Shaping a minibinder against a PfkB family kinase

A phenylalanine on a strand near the start of the chain, with helices close by, is the landmark of this site. The target is a PfkB family carbohydrate kinase from Companilactobacillus, possibly just one domain of it, and the binder is a 65-residue miniprotein. Structures and outcomes alike are computed, not measured, with each mutation's effect inferred from the predicted interface.

Target sequence: MKILSFGEVMLRLTVPEHMLLEQSDTVRMSTVGTGVNLLGSLSHLGYQTKILTQVPDNSLGKKVAADLRKLGISDECVEYSGNHLGSFFVELGYGSRPERVIYQDRLTSSFCQAEQMNMILKQCLKM

Starting binder: PRSLREAVRAVLRGENLPIIELAEALRRIFEAPDPGGALVIREDDDGERRVFWVDADNNVYEVRQ

In silico complex, binder last:
Amino acid sequence: MKILSFGEVMLRLTVPEHMLLEQSDTVRMSTVGTGVNLLGSLSHLGYQTKILTQVPDNSLGKKVAADLRKLGISDECVEYSGNHLGSFFVELGYGSRPERVIYQDRLTSSFCQAEQMNMILKQCLKM
Amino acid sequence: PRSLREAVRAVLRGENLPIIELAEALRRIFEAPDPGGALVIREDDDGERRVFWVDADNNVYEVRQ
Repeated sequence: MKILSFGEVMLRLTVPEHMLLEQSDTVRMSTVGTGVNLLGSLSHLGYQTKILTQVPDNSLGKKVAADLRKLGISDECVEYSGNHLGSFFVELGYGSRPERVIYQDRLTSSFCQAEQMNMILKQCLKM
Repeated sequence: PRSLREAVRAVLRGENLPIIELAEALRRIFEAPDPGGALVIREDDDGERRVFWVDADNNVYEVRQ
């Protein structure tokens, strides 16, 4: 059984421990998205998985592709264009303090700016 | 405006659709304010394809063809 996902892949920037963003000089980076999470689990179970997405043509796009490969997800349908990767910061919840999420501008991301992916989708479905 | 089912079928037949049109069709059908979900296409060993929308909370909705 083969599974193809089409959706945005984002960079999650997690502030360590119980710190607020303004208190920390570091974050933990992770590649996330509904398709990434689902297909990573299915790949671990032995299914053939492939993700169709668009990331910037820079080191952030390369990081996404590398993280997908680490999860066993095929990156052959990852398209490189533009210069923004959708991203957000997370301050973890602690006690009475709720978790907080701070999004960067997602509408300018390479994924949101992509205009045509029809030929790539058709090729990716040939698996 | 084109339904999600029609938009997905058009893409699978090779019709040239802007990604924004497909995303808007998804939002309208599932009333999802968050664009964080994903379209998932599953092909079984017989070559049959089933299409699903998986939202940001991991709820799964099948798109009938």

That phenylalanine is target F6. In the starting model, the binder's second strand lies alongside it, with the backbones of binder L39, I41 and E43 hydrogen-bonded to target F6, L4 and K2. Each variant is built on, and compared with, the best design so far, called the parent sequence. All mutations are in the binder.

1. N16D and D45R change the charge of two loops. Binder N16 grazes target N118, and D45 hydrogen-bonds to the backbone of target M1. The model puts this variant on par with the parent sequence for binding. D16 now brushes target K122, while R45 keeps only a faint contact with target M1, so the lost hydrogen bond seems to count for little.

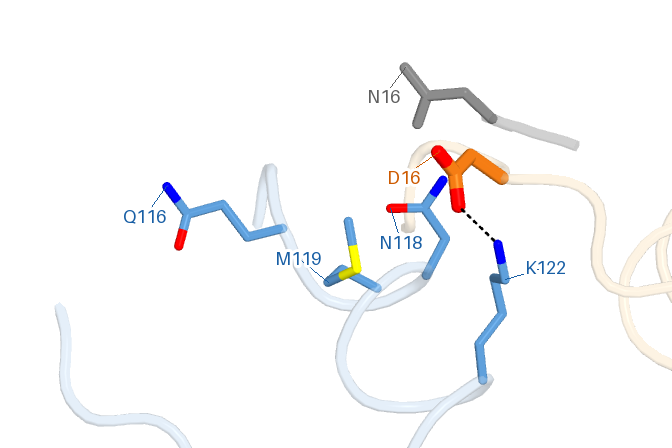
N16D near target N118 and K122, with the old side chain in gray, the new one in orange and target residues in blue. Here and below, any dashes link polar atoms that lie close in one sampled model; the text counts only contacts that most of the models share.

2. V11D and A38N make two nonpolar positions polar. Binder V11, in the first helix, rests on target L121, and A38, in the second strand, on target T34. Predicted affinity probably stays level. D11 has no lasting contact, but N38 hydrogen-bonds to target S5 and lies against target F6 and T34. A gain may be offsetting a loss, or neither may matter much.

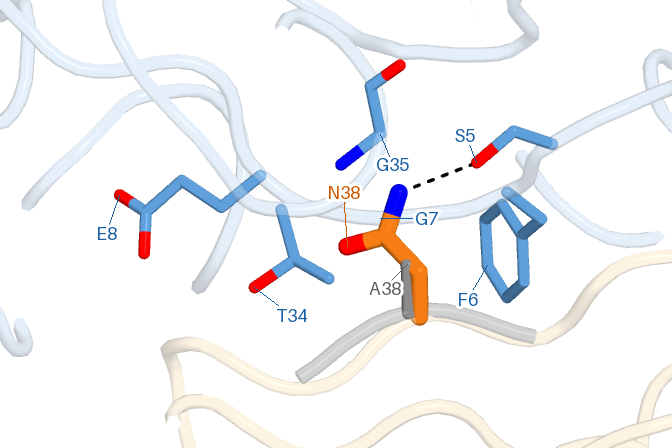
A38N with target S5, F6 and T34.

3. A38V and E43K both fall in the pairing strand, where binder A38 meets target T34 and the E43 backbone bonds to target K2. Carrying them, the binder is predicted to be impaired in binding. The model finds no convincing placement, leaving no contacts to read. A branched valine might crowd target T34, or the lysine might be repelled by target K2.

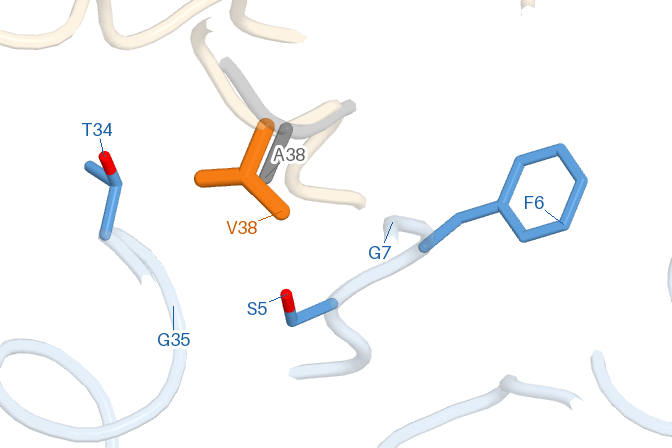
A38V with target S5, F6, G7 and T34.

4. G36W and A38L add bulk at a loop glycine that skims target R106 and at the alanine against target T34. The pair presumably makes the modelled binder inferior to the parent sequence. How it docks is uncertain. Glycine allows turns that other residues strain to make, so the loop may suffer, though the leucine could also be responsible.

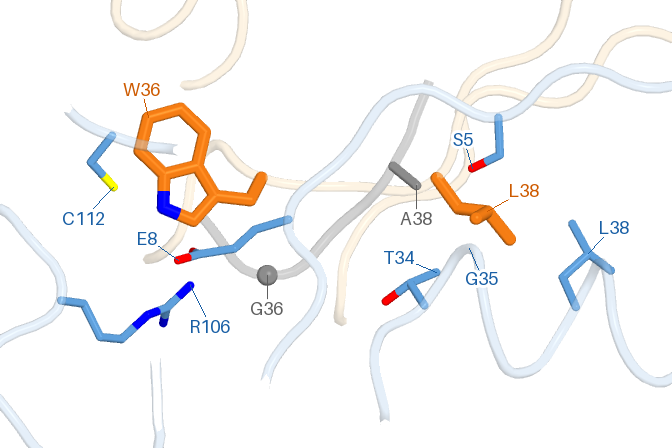
A38L and G36W laid onto the earlier design's pose, near target T34, L38 and R106.

5. I41V and R49V shorten two strand residues. Binder I41 lies against target L4 and L125, and R49 both leans on target L125 and hydrogen-bonds to its backbone. Affinity is expected to hold level. The binder shifts, V41 keeps only the backbone bond to target L4, and V49 has no stable contact. The longer side chains appear dispensable here.

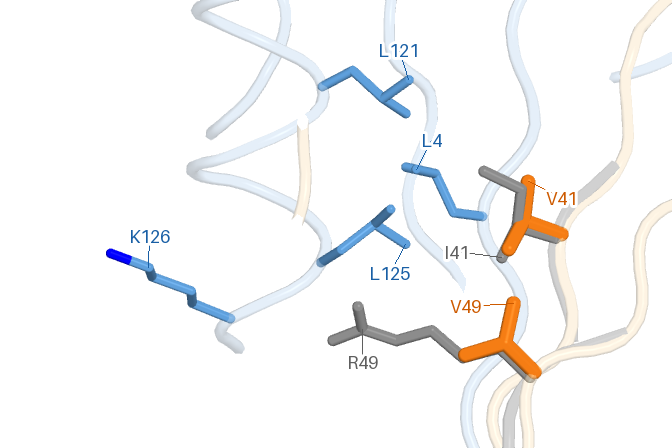
I41V and R49V with target L4, L121 and L125.

6. I19L and A56R alter a first-strand residue nestled against target F6, A114 and M117, and a loop residue just reaching target T34. Predicted binding is essentially unchanged. L19 moves to target L121, R56 still only skims target T34, and binder F30 picks up target E8. This looks like an even trade of contacts.

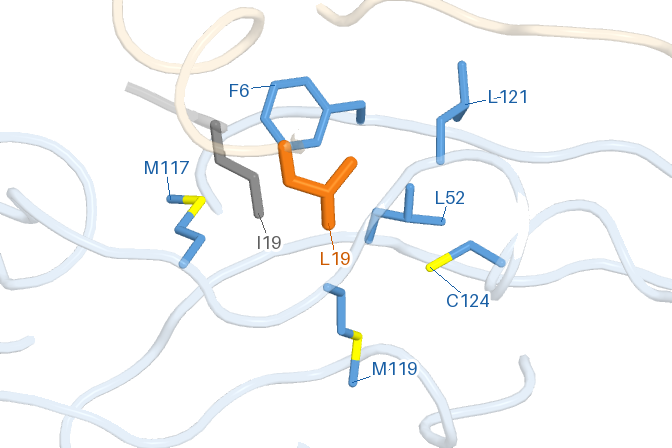
I19L, with the old binder laid onto the new pose, near target F6, M117 and L121.

7. G36Y, D44I and A56N replace residues in marginal contact with target R106, M1 and T34, respectively. In the model, the binder comes out inferior to the parent sequence. No reliable docked structure emerges. This is the second setback involving an aromatic ring in place of G36, which hints that the loop needs its glycine, although neither variant tests that alone.

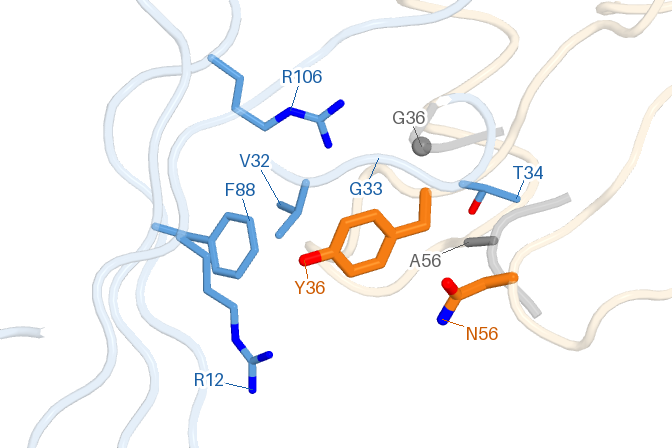
G36Y and A56N with target T34, F88 and R106.

8. R42L and E43W put hydrophobic residues where binder R42 lies on target M1 and E43 pairs with the backbone of target K2. The computed affinity is probably level with that of the parent sequence. L42 contacts target M1 and I3, and W43 keeps the backbone bond while spreading over target K2, L4, C124, L125 and M127. Covering more of this end of the site brings no evident benefit, and the starting design remains the parent sequence.

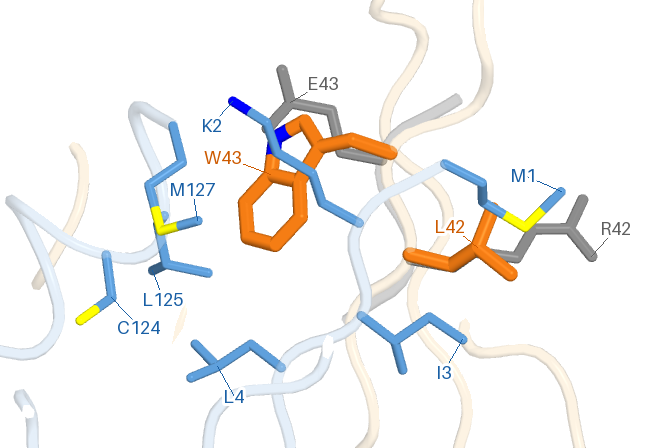
E43W and R42L with target M1, K2, I3, L4 and L125.

9. L17F and A56P change two loops. The backbone of binder L17 hydrogen-bonds to target N118, and A56 sits at the fringe of target T34. With both mutations, predicted binding is greatly improved, and this becomes the parent sequence. Neither new side chain explains it directly: F17 has no persistent contact, and P56 hardly reaches target T34. Instead the binder settles differently, with binder L4 against target N37 and L38, and binder V8 against target L38. Binder V11, I19 and L22 let go of target L121, M117 and F6, respectively. The mutations may act through the binder's shape, favoring a better seat for its first helix.

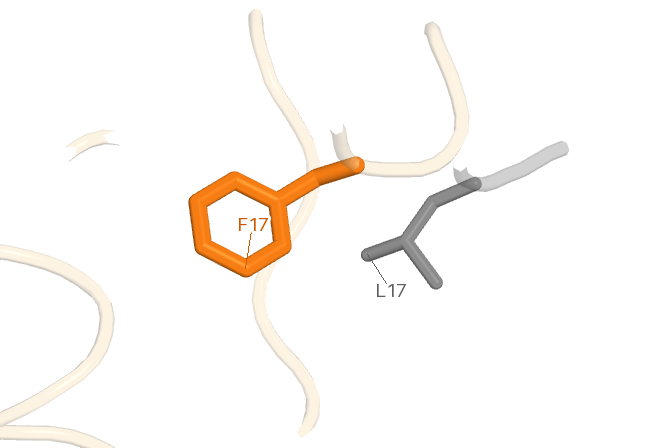
L17F, with the old binder laid onto the new pose and no target residue close enough to draw.

10. V8A, L39F and V54L resize three hydrophobic contacts: binder V8 on target L38 and L42, L39 on target F6 and L121, and V54 on target T34. They are predicted to make the binder far inferior to the parent sequence. A8 loses its hold, F39 keeps target F6 but not L121, and L54 makes only glancing contacts. Farther away, the backbones of binder I29 and A32 lose target R106, and F30 leaves target F111. Alanine is plausibly too short for the leucine patch, but the blame may be shared.

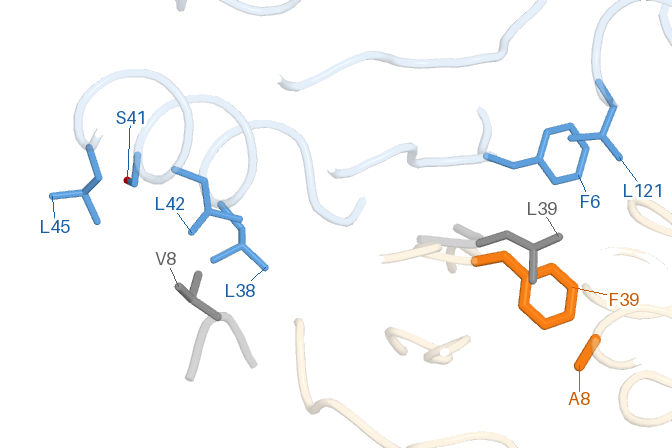
L39F and V8A with target F6, L38, L42 and L121.

11. A10L, F30L and I41V touch both helices and the pairing strand. Binder A10 has no regular target contact, F30 sits against target F6 and F111, and I41 against target L4 and L125. Predicted affinity rises above that of the parent sequence, and all three mutations carry forward. L10 stays off the target, L30 keeps both aromatic partners, and V41 retains just its backbone bond. The backbone of binder R28 gains a hydrogen bond to target R106. Leucine at 30 may let the second helix sit more snugly, but no mutation can be credited alone.

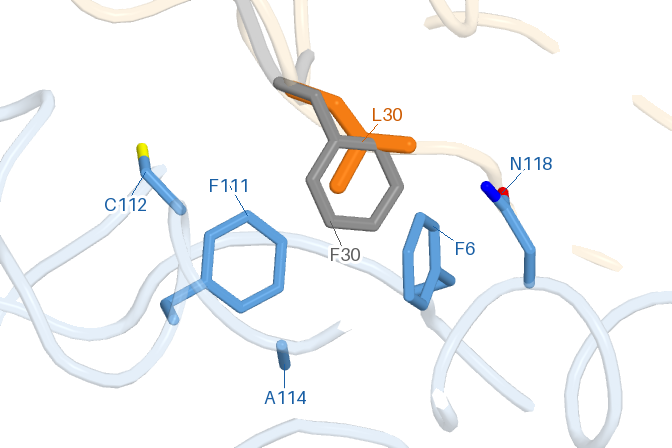
F30L with target F6, F111 and C112.

12. V41I and E43I place isoleucines at the positions whose backbones pair with target L4 and K2. The binder is now predicted to be severely impaired in binding. Both backbone bonds survive, and I41 regains target L4 and L125. However, binder R28 and I29 lose their bonds to target R106, and I29 leaves target F6. A change along the strand apparently can unsettle the second helix.

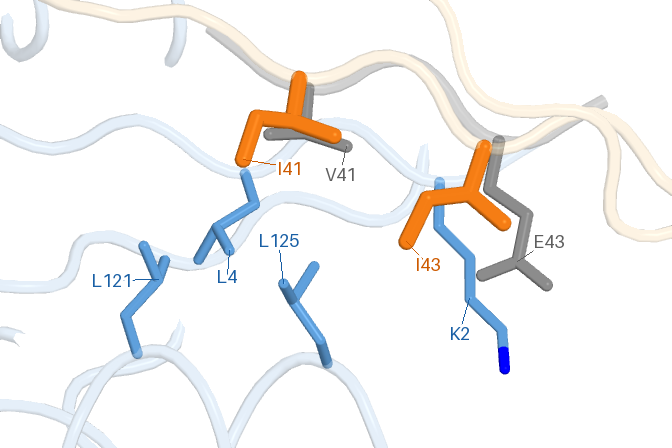
V41I and E43I with target K2, L4 and L125.

13. V8Y and L39K replace the valine on target L38 and L42 and the leucine on target F6. The modelled result is far inferior to the parent sequence. The model cannot place the binder with confidence. Tyrosine may be too large for the leucine patch, and burying lysine's charge against an aromatic ring could be costly.

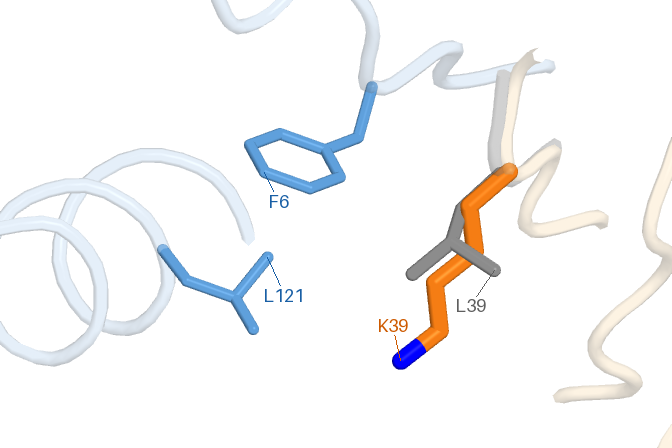
L39K with target F6 and L121.

14. V8L and G37P lengthen the side chain on target L38 and L42 and stiffen a loop residue that brushes target G7 and T34. Predicted affinity sinks below that of the parent sequence. L8 keeps both leucines and adds target S41, while P37 remains peripheral. The backbones of binder G36 and L39 gain bonds to target T34 and S5, and binder V54 replaces V40 on target L38. But binder R28 and D34 lose target R106, perhaps because proline reshapes the loop.

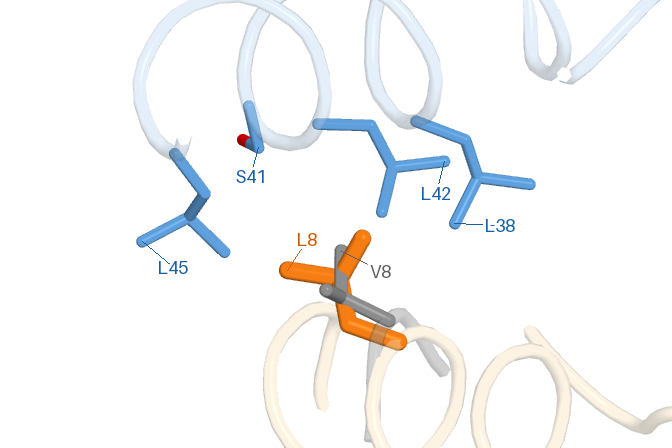
V8L with target L38, S41 and L42.

15. V8L and V41I enlarge the valine on target L38 and L42 and the valine paired with target L4. Binding is expected to be unchanged, so the parent sequence stays. L8 again adds target S41, I41 reaches target L4 and L125, and the bonds to target R106 hold. Unless these two mutations compensate for each other, this points to E43I in variant 12 and G37P in variant 14 as the likelier causes of those declines.

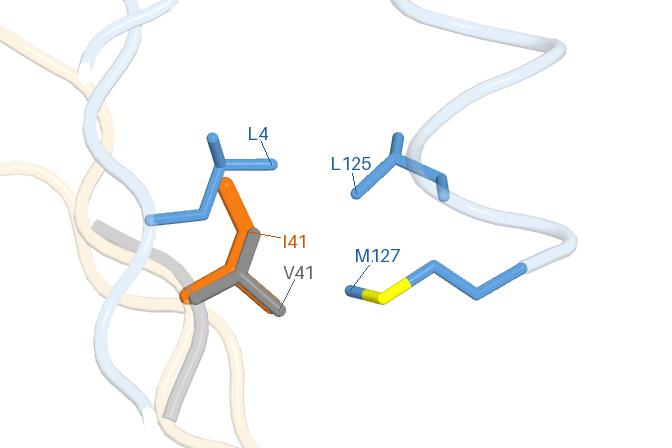
V41I with target L4, L125 and M127.

16. V8P, E31I and A38Q change the contact with target L38 and L42, a second-helix residue at the edge of target R106 and L107, and the alanine on target T34. Together they are predicted to leave the binder far inferior to the parent sequence. There is no trustworthy complex to inspect. Proline lacks the backbone NH that a helix needs, making V8P a natural suspect, though glutamine may also fit poorly at 38.

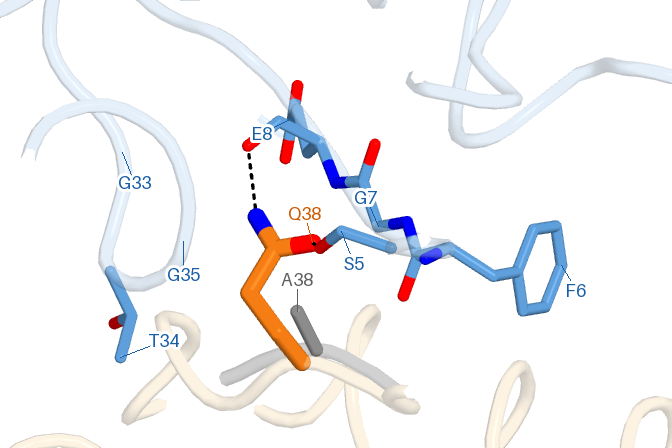
A38Q with target S5, F6, G7 and T34.

17. A7Q, A32K and E43Y replace a first-helix alanine grazing target L38, a loop alanine whose backbone bonds to target R106, and the glutamate paired with target K2. Computed affinity falls far below that of the parent sequence. Y43 lies against target K2, L125 and M127 and bonds to the backbone of target L125, but Q7 and K32 make no lasting contact. The binder shifts, R28 and I29 lose target R106, and I29 leaves target F111. The new contacts apparently cannot pay for those lost around the second helix.

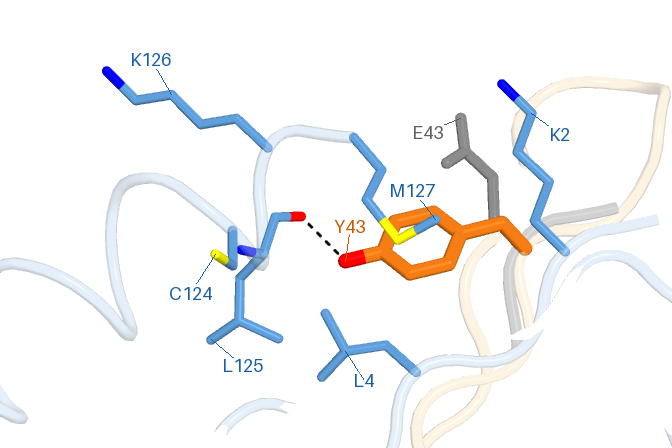
E43Y with target K2, L125 and M127.

The best design overall is variant 11, carrying A10L, L17F, F30L, I41V and A56P. It is predicted to bind far better than the starting design, with a confidently modelled interface.

Final binder: PRSLREAVRLVLRGENFPIIELAEALRRILEAPDPGGALVVREDDDGERRVFWVDPDNNVYEVRQ

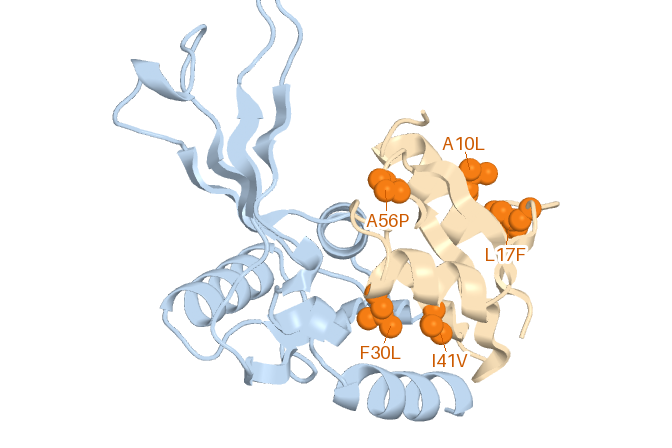
The final complex, with the target in pale blue, the binder in pale orange and side chains that differ from the start as orange spheres.

What the predictions favor is a paired strand supported by two helices. The backbones of binder 39, 41 and 43 pair with target F6, L4 and K2. Leucine suits 39, valine or isoleucine serves at 41, and glutamate is the safest choice at 43, where larger hydrophobic residues never came with a gain. Binder L4, V8 and L12 cover the target helix bearing L38 and L42, with valine or leucine preferred at 8. Binder L26, I29 and L30 supply aliphatic side chains to target F6, the last two also reaching target F111. Keep F17 and P56 together, since the largest predicted gain came with that pair.

Target R106 wants backbone partners, supplied by binder R28, I29, A32 and D34, and every variant seen to lose some of these bonds fares worse. The models therefore favor keeping glycines at binder 36 and 37, and alanine, or perhaps asparagine, at 38. With the caution that mutations were always combined, they argue against alanine, tyrosine or proline at 8, lysine or phenylalanine at 39, and extra contacts that come at the expense of target R106.